The target is a metallo-beta-lactamase domain-containing protein from unclassified Deltaproteobacteria.

Target sequence: MDSVLLMDCGSGTLQRMARSGVVPVDLAGIFISHAHLDHIGDLTAILFMLHLPEQERADDLLIHAGPGMGKILEGLQGVFGEWLTPSGCALHALEHQEGRFEVGELLCEVRPVQHHSSSIGIRVRGADGCTVAYLGDTDLCDEAVELCRGVDLAIMECSLTDDDDRPGHLNPKRIAELARRAKPEGLLISHLYPETAELDIPALLESHGCRIPAAVAFDGMGIAIDPPAH

Starting minibinder sequence: MFLPLEEVAHGTIVVTIYPDDEDLSLKEVLSHIPQNTASAVLVSVENLGEVIDDGKRYVDHRARIRLRASGRIIRVYFKVPVDKQ

A model of the two together, with the target as the first chain:
């Protein structure tokens, strides 16, 4: 049986899940990298779908997030009432700074990253040993490097250009240094800002000496990572 | 993403991206993945047939990318509107 972990749920996520054949009742868990609007914008819509009749689940639904998620969930439920309470299971927000947990058959490790006090990244290991890291928004930091160390696919943002040294985000130079230290097998750049949307990010990474293959995410992209040979 | 069940090995991790951008043409999709670099090469792009999503016609595709260092194949799945082939 496949385990489905939703990592962040910005606006439009519920519609896109439906187009991909994924419905909220079938999620094994939810991970929220931090509670900014662009990462949780569809959370209420997802919970409302779980409130509807005939959304029975065998297990409770867990939201894994950084510090403060419980209060945010309570606030949302205070505004919208029972519409954000699943009808077929209990709902729990589990707050992590650093930790390990399971989502179905997926083994997850989270660490604090350098963006916001609530920000965490995640490394996910499948039953066969395949690994994926998702950093959310972060600066280059030791914890981000450890999450990405040796993974099959490292997913990260590129919000800044190389001439922008603002803290809390990645630019191509910082991504290249992260990749040099962590040595993932592949990179996926999944969050661009208007300033970086027109850049040839893979070419910029190569110009900084990055030898890790890189792709830039697009709507509906699926990446399959097969288990290693036994 | 829509993977045929018989093409998914047990234990395969599938990452599906839910951005809020518009549909891309085939050429635009291919510009997002490595085609022939020092680290990776695009081996094939296969037509998996037409599907209908929200009343619009698409062609499902599978790209196979070989990582040069390991020889490993990574599969990328996407759909492109029939009028943007």
């Amino acid at each position: 049986m496949d385990s489905v972990l939703l990592m962040d749920c910005g606006s439009g996520t519920l519609q896109r899940m439906a187009r991909s054949g994924v419905v909220p009742v079938d999620l094994a868990g939810i991970f929220i990298s931090h509670a900014h609007l662009d990462h949780i914008g569809d959370l209420t819509a997802i919970l409302f779908m779980l409130h509807l009749p005939e959304q029975e689940r065998a297990d409770d639904l867990l939201i894994h997030a950084g510090p403060g998620m419980g209060k945010i969930l309570e606030g949302l439920q205070g505004v919208f009432g029972e519409w954000l309470t699943p009808s077929g299971c209990a709902l729990h927000a589990l707050e992590h700074q650093e930790g390990r947990f399971e989502v179905g058959e997926l083994l997850c490790e989270v660490r604090p990253v350098q963006h916001h006090s609530s920000s965490i990244g995640i490394r996910v290991r499948g039953a066969d040993g395949c690994t994926v890291a998702y950093l959310g928004d972060t600066d280059l930091c030791d914890e981000a490097v450890e999450l990405c160390r040796g993974v099959d696919l490292a997913i990260m943002e590129c919000s800044l250009t190389d001439d922008d040294d603002r803290p809390g985000h990645l630019n191509p130079k910082r991504i290249a240094e992260l990749a040099r230290r962590a040595k993932p097998e592949g990179l996926l750049i999944s969050h661009l800002y208007p300033e970086t949307a027109e850049l040839d990010i893979p070419a910029l990474l190569e110009s900084h000496g990055c030898r890790i293959p890189a792709a830039v995410a697009f709507d509906g992209m699926g990446i399959a990572i097969d288990p290693p040979a036994h | 993403m829509f993977l045929p069940l018989e093409e998914v090995a047990h234990g395969t991790i599938v990452v599906t991206i839910y951005p809020d951008d518009e549909d891309l043409s085939l050429k635009e999709v291919l510009s997002h993945i490595p085609q022939n670099t020092a680290s990776a090469v695009l081996v094939s792009v296969e037509n998996l047939g037409e599907v209908i999503d929200d009343g619009k016609r698409y062609v499902d595709h599978r790209a196979r990318i070989r990582l040069r260092a390991s020889g490993r194949i990574i599969r990328v799945y996407f759909k492109v509107p029939v009028d943007k082939q």

All structures and binding outcomes here are computed predictions, and none comes from a measurement.

The P34V variant's predicted binding falls far below that of the reference, meaning the best design so far, here the starting sequence. The binder's Pro34 lies in a loop and only grazes target Ala214 and Ala215, and valine makes no lasting contact there. Although the binder's Met1 and Phe2 gain contacts elsewhere, the substitution is dropped. So little contact is lost that the proline may matter mainly for the shape of its loop.

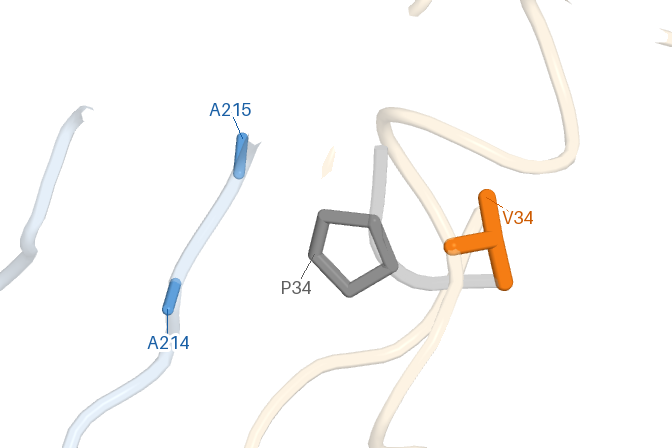
P34V near target Ala214 and Ala215, with the old side chain in gray, the new one in orange and target residues in blue. These views use one predicted model apiece and draw its polar contacts as dashes; the text goes by what most predictions agree on, which may be fewer bonds.

D53L in the binder is likely on par with the reference. Asp53, in the binder's third strand, lies against target Arg19 and forms a salt bridge with it, whereas leucine only brushes that arginine. The ion pair appears to contribute little, as is common where water competes for the charges. The reference stays the same.

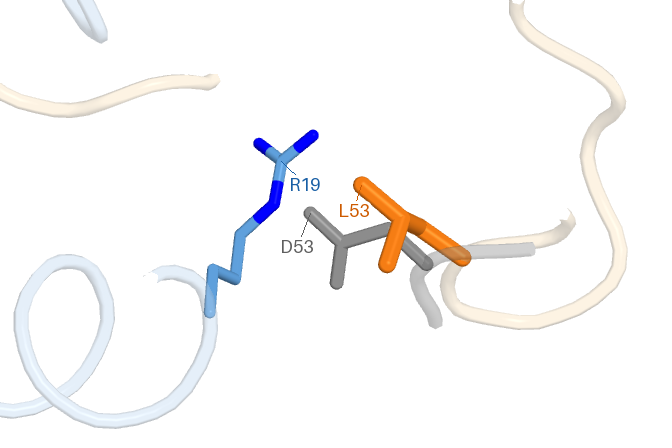
D53L beside target Arg19.

Carrying P34S, the binder is probably much weaker than the reference. Serine donates a hydrogen bond to the backbone of target Ala214, and the binder's Asp54 gains a salt bridge with target Arg19, so the contacts do not account for the decline. With both a polar and a nonpolar replacement faring badly, the loop plausibly depends on the backbone restraint of the proline ring. Pro34 is kept.

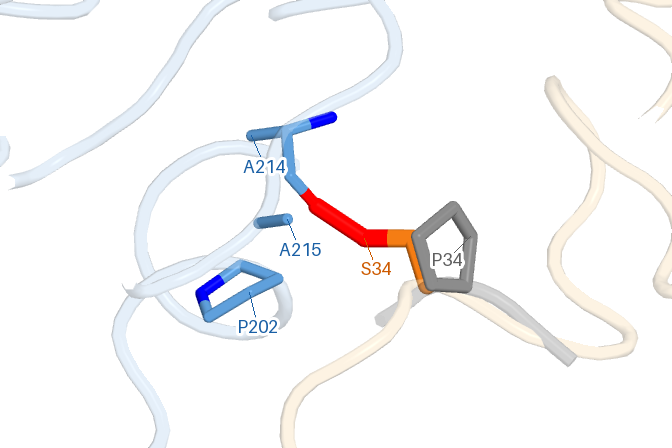
P34S with target Pro202, Ala214 and Ala215.

The P34K/D53G/R75F variant is predicted to underperform the reference by a wide margin. In the binder, Lys34 finds no stable partner and Gly53 gives up the salt bridge with target Arg19. Phe75, in the fifth strand, retains the backbone hydrogen bond with target Ala224 but loses the arginine's salt bridge with target Asp226. The backbone bond between binder His32 and target Val216 also disappears. Removing Pro34 could be enough to explain the result, but the three substitutions cannot be separated, and none is retained.

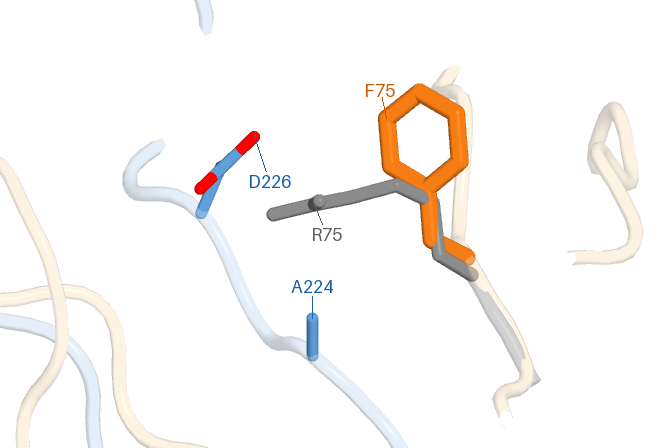
R75F with target Ala224 and Asp226.

H32M yields what is likely a poorer binder than the reference. At this position in the binder's first helix, methionine reproduces the histidine's contacts: a backbone hydrogen bond with target Val216 and packing against Val216 and Phe218. The contacts therefore leave the loss unexplained, and His32 stays.

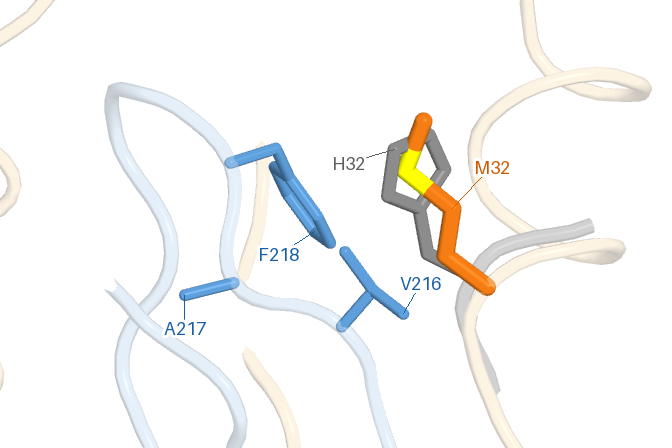
H32M against target Val216, Ala217 and Phe218.

With K79R, the binder is probably stronger than the reference. Lys79, in the binder's fifth strand, holds its positive charge close to target Arg19, while the arginine that replaces it has no persistent target contact. Since both residues are positive, any relief of repulsion presumably comes from where the side chain sits.

The binder's N-terminus also engages more closely: Met1 and Leu3 form backbone hydrogen bonds with target Asp38 and Met7, respectively, and Phe2 rests on target Arg16. The binder's Ile13 and Val15 lose some packing. These distant changes may contribute to the outcome, though their link to position 79 is unclear. The K79R design becomes the reference.

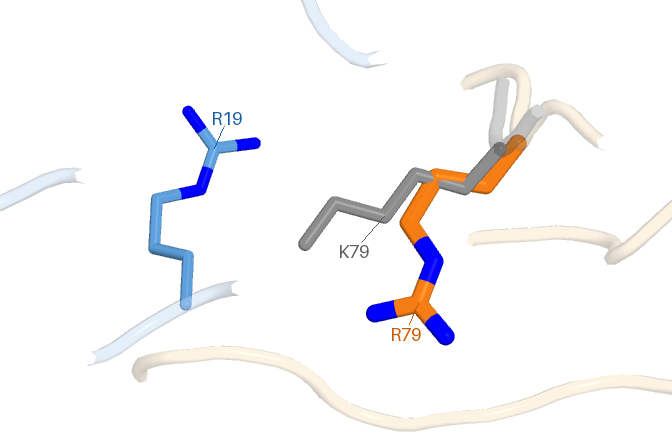
K79R near target Arg19.

In the predictions, the E6K/L24V/V29Y variant binds far less well than the reference. Lys6, in the binder's first strand, turns a like-charge approach to target Asp2 into a salt bridge, which should be favorable. The other two substitutions border target Phe218: the shorter Val24 no longer reaches the ring from its loop, and the bulkier Tyr29 still contacts it from the helix. Binder Met1 also loses its packing on target Tyr134. A poorer fit around Phe218 is one possible cause, although no substitution is tested alone. The candidate is discarded.

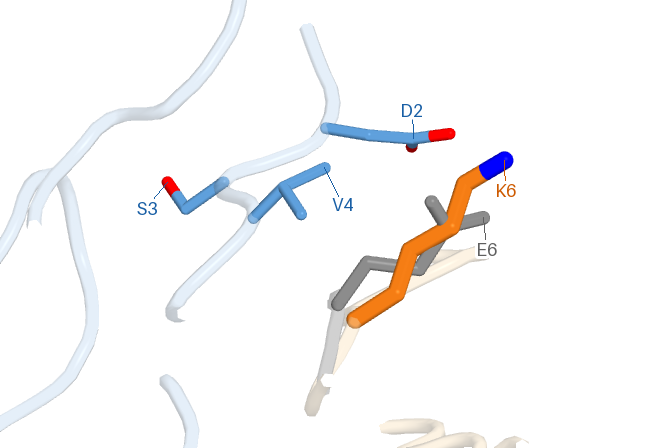
E6K with target Asp2, Ser3 and Val4.

M1F/I13L/I17N likely makes a far poorer binder than the reference, and the binder shifts on the target. Met1 forms backbone hydrogen bonds with target Gly10 and Asp38 and lies against Tyr134 and Ser190, whereas phenylalanine holds none of these contacts. In the binder's second strand, Leu13 pairs with target Ile223 instead of Ile225. Asn17 trades the isoleucine's backbone bonds with target Gly220 and Met221 for bonds to Ala217 and Asp219, and puts a polar amide at a hydrophobic site.

Binder Phe2 and Leu3 lose contacts as well. Both the N-terminal attachment and the strand register are thus disturbed, with no way to assign the effect to one substitution. The reference is unchanged.

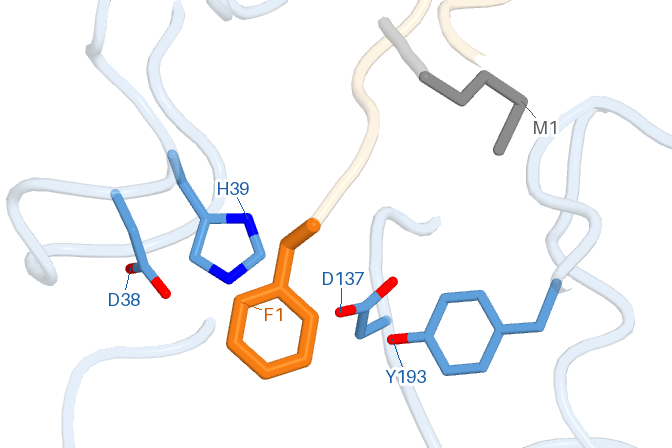
M1F with target Asp38, His39, Asp137 and Tyr193, with the previous binder superimposed on the new pose.

Bearing F2Y, the binder is expected to be much weaker than the reference. Phe2, in the binder's first strand, sits against target Leu6, Thr13 and Arg16. Tyrosine leaves this site and just skims target Ser20, and the neighboring binder Met1 loses its contacts with target Asp38, Tyr134 and Ser190. The added hydroxyl may be too large or too polar for the site. Extra packing by binder Ile13 and Val15 does not compensate, and Phe2 is kept.

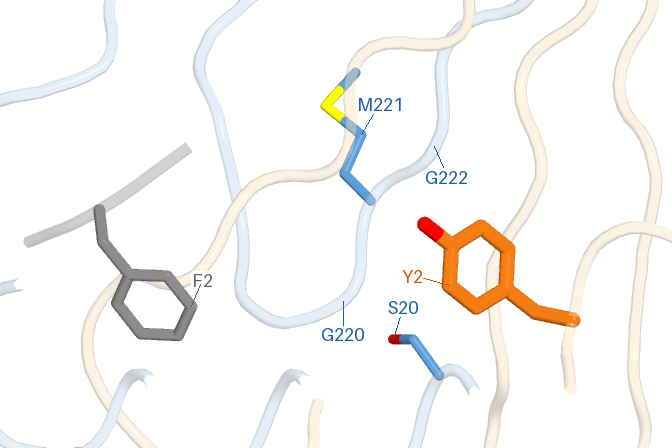
F2Y with target Ser20, Gly220, Met221 and Gly222, with the previous binder superimposed on the new pose.

The L3E/S39E/R75D variant's modelled binding is far below the reference's. Binder Leu3 pairs with the backbone of target Met7 and nestles among Met7, Tyr134 and Ile155. Glutamate loses all of this, consistent with the cost of placing a charge among nonpolar side chains, and binder Met1 and Phe2 lose packing too. Glu39, in a binder loop, adds contact with target Arg211, while Asp75 forfeits the salt bridge with target Asp226. Positions 3 and 75 are both plausible contributors, and all three substitutions are dropped.

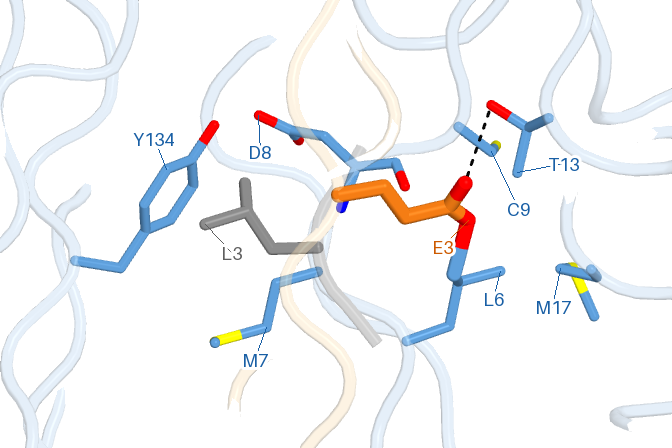
L3E with target Leu6, Met7, Asp8, Cys9, Thr13, Met17 and Tyr134.

F2L/Y18R/D21N likely gives a much poorer binder than the reference, in a shifted pose. Like tyrosine before it, the binder's Leu2 leaves the phenylalanine's site for target Ser20, and binder Met1 again loses contacts. Arg18, in the second strand, abandons the tyrosine's contacts with target Arg16, Ser20 and Gly220 and forms a salt bridge with target Asp38. In the following loop, Asn21 cannot maintain the salt bridge with target Arg16. The resemblance to F2Y suggests that the site suits phenylalanine specifically, though the other substitutions may contribute. The candidate is not adopted.

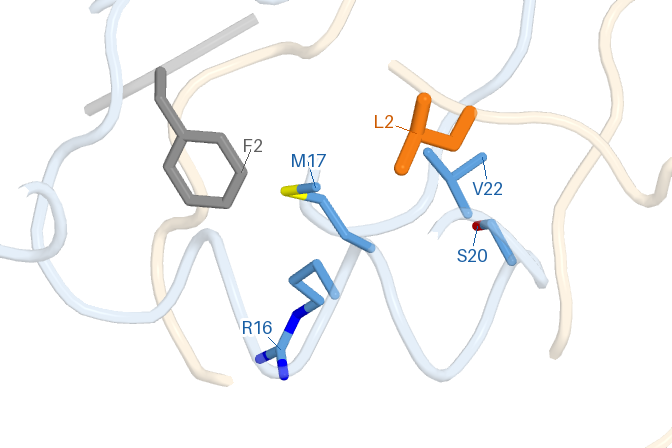
F2L with target Arg16, Met17, Ser20 and Val22, with the previous binder superimposed on the new pose.

Carrying P4L, the binder is probably stronger than the reference. Pro4, in the binder's first strand, makes only glancing contact with target residues Val4 to Leu6. Leucine reaches into a hydrophobic patch formed by target Val4, Leu6, Met17 and Val22, and binder Phe2 now contacts target Met17 as well. The gain likely reflects this added nonpolar packing, and leucine also suits a strand better than proline does. It comes despite the loss of the salt bridge between binder Asp53 and target Arg19. P4L joins K79R in the reference.

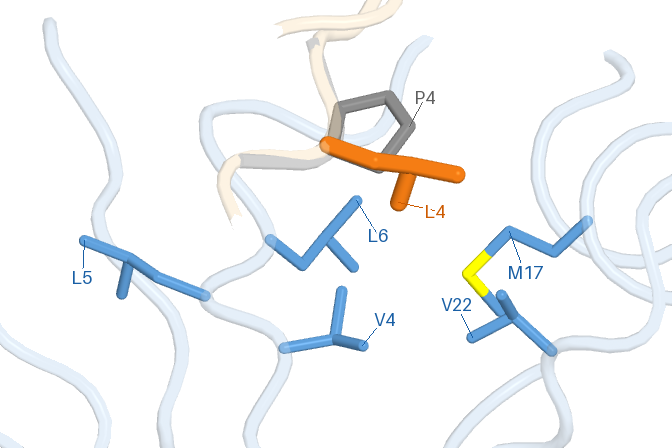
P4L with target Val4, Leu5, Leu6, Met17 and Val22.

The V76L variant's predicted binding parallels that of the reference. Val76, in the binder's fifth strand, rests on target Met221, and leucine extends the contact to target Ile223. The site seems to accept either aliphatic side chain without rewarding the extra reach, so the reference keeps valine.

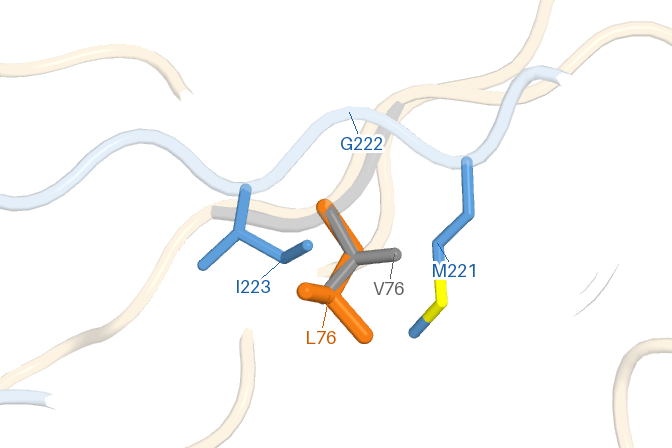
V76L with target Met221, Gly222 and Ile223.

E6S leaves the binder likely level with the reference. Serine preserves the contact with target Val4 and removes the negative charge that binder Glu6 holds near target Asp2. That repulsion appears to cost little, and the substitution is not carried forward.

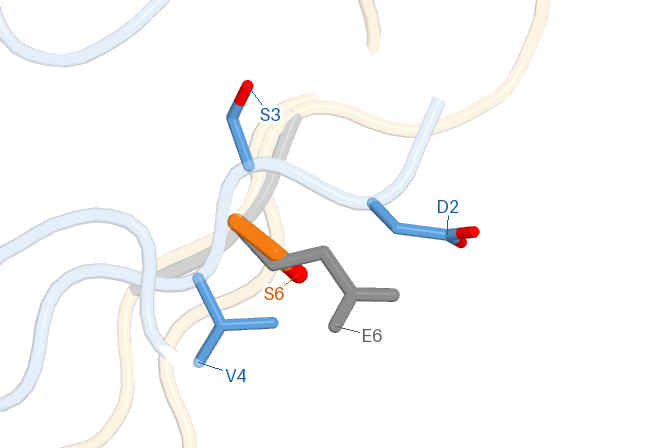
E6S with target Asp2, Ser3 and Val4.

With I33A, the binder is probably far weaker than the reference. The binder's Ile33 makes only marginal contact with target Ala215 and Met221, and alanine has no consistent contact. Other binder residues even gain interactions, so the interface offers little explanation. Lying between His32 and Pro34, the isoleucine may support the binder's own structure in this sensitive segment. It is retained.

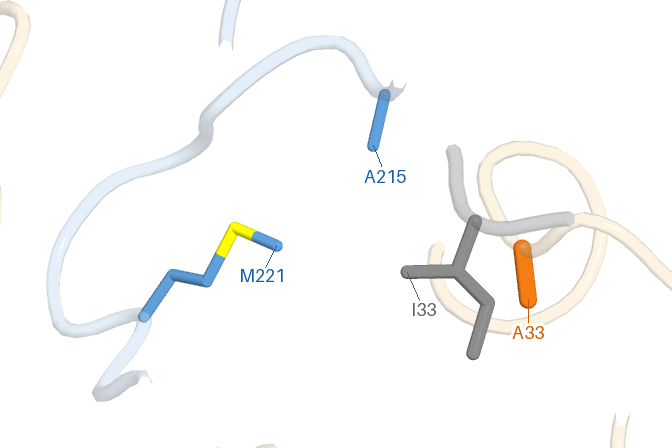
I33A near target Ala215 and Met221.

The E6R/H10G/P19I variant is predicted to outperform the reference. Binder Arg6 keeps the contact with target Val4 and removes the like charge near Asp2, although E6S suggests that this removal alone does little. Gly10, like the histidine it replaces, sits in a loop at the fringe of target Asp128 and Pro227. Ile19 keeps the proline's packing against target Ala217, Phe218 and Asp219 and adds a hydrogen bond from its backbone to Asp219, plausibly through the amide hydrogen that proline lacks.

Nearby, binder Asp21 gains a backbone hydrogen bond to target Asp219 and a salt bridge with target Arg19, while binder Met1, Ile17 and Tyr18 lose some contact. A better-seated loop is a reasonable interpretation, but no substitution can be credited individually. All three enter the reference.

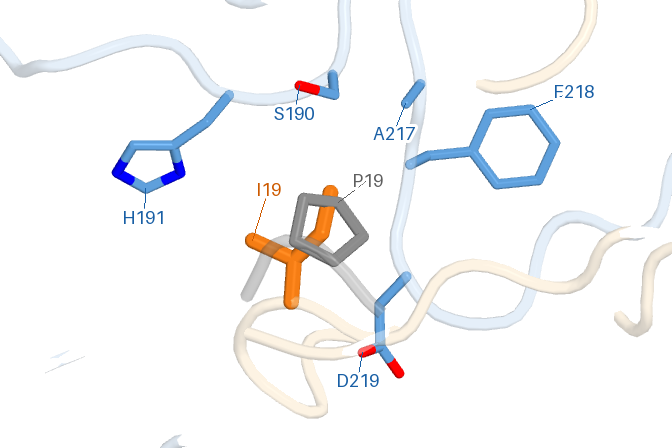
P19I with target Ser190, His191, Ala217, Phe218 and Asp219.

D20A/D21E/A38L is likely on par with the reference. Binder Ala20 and Glu21 lose the backbone hydrogen bonds that both aspartates make to target Asp219, and Glu21 also loses the salt bridges with target Arg16 and Arg19. In another loop, Leu38 comes just within reach of target Glu206 and Arg211. The original aspartates also place negative charge near Asp219, so lost attraction and relieved repulsion may roughly cancel. The reference stands.

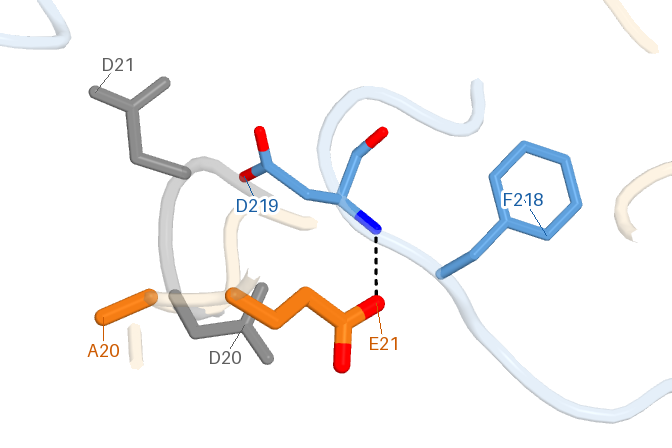
D21E and D20A with target Phe218 and Asp219, with the previous binder superimposed on the new pose.

Carrying E7D/V14L/D20N, the binder is probably no different in strength from the reference. In the first strand, Asp7 exchanges the glutamate's contacts with target Gly126 and Ala127 for hydrogen bonds to target Ser3 and packing on Leu106, and remains near the like-charged Glu105. In the second strand, Leu14 adds target Gly222 to the valine's contact with Ala224. Binder Asn20 loses both the hydrogen bond to target Asp219 and the repulsion from it. These exchanges appear to balance, and none is adopted.

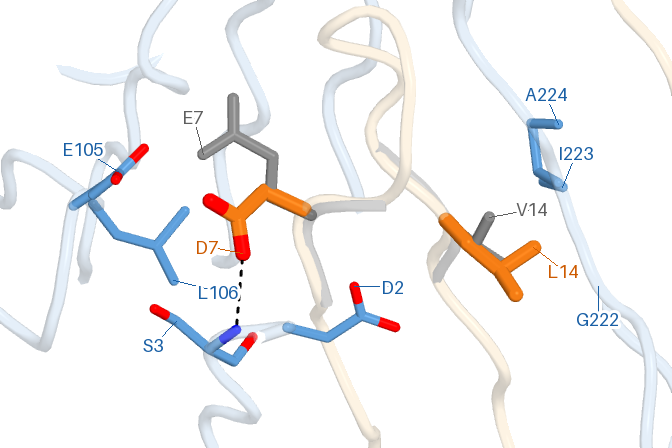
E7D and V14L with target Asp2, Ser3, Glu105, Leu106, Gly222, Ile223 and Ala224.

The best design overall carries P4L/E6R/H10G/P19I/K79R. It is predicted to bind far better than the starting design, and its interface is modelled with confidence.

Final sequence: MFLLLREVAGGTIVVTIYIDDEDLSLKEVLSHIPQNTASAVLVSVENLGEVIDDGKRYVDHRARIRLRASGRIIRVYFRVPVDKQ

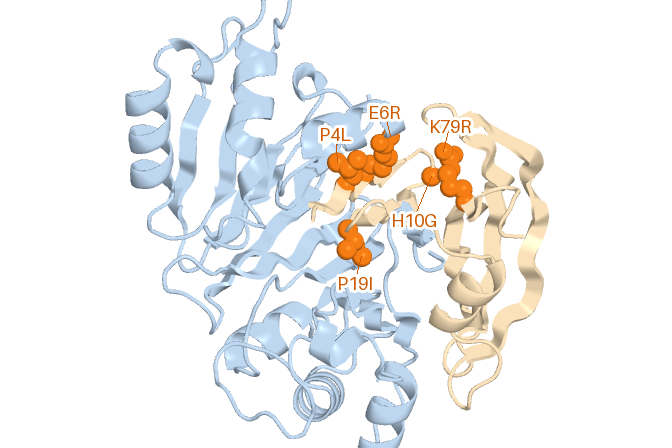
The final complex, with the target in pale blue, the binder in pale orange and the side chains that differ from the start as orange spheres.

The predictions favor a binder that pairs its strands with the target's backbone and fills the adjoining hydrophobic surfaces. At the binder's N-terminus, Leu3 and Leu5 pair with target Met7 and Leu5, while Met1 and Leu3 pack against target Tyr134. Position 2 favors phenylalanine against target Leu6, Thr13, Arg16 and Met17, and position 4 favors leucine over proline in the adjacent nonpolar patch. Binder Ile13, Val15 and Ile17 pair along target Gly220 to Ile225, with further backbone bonds from binder Arg75 and Tyr77. Binder Ile19, Leu24, Val29, His32 and Phe78 supply largely nonpolar packing around target Phe218.

The predictions disfavor replacing binder Phe2, His32, Ile33 or Pro34, even though the last two hardly contact the target. Candidates that put polar or charged residues at binder positions 3 and 17, or remove Arg75, also fare badly, though only in combination with other substitutions. Arginine is preferred to lysine at position 79, where lysine crowds the positive charge of target Arg19. Binder positions 6, 53 and 76 each tolerate a change alone, and positions 7, 14, 20, 21 and 38 tolerate changes in combination. Overall, the predictions favor intact strand pairing and well-fitted hydrophobic side chains over additional peripheral salt bridges.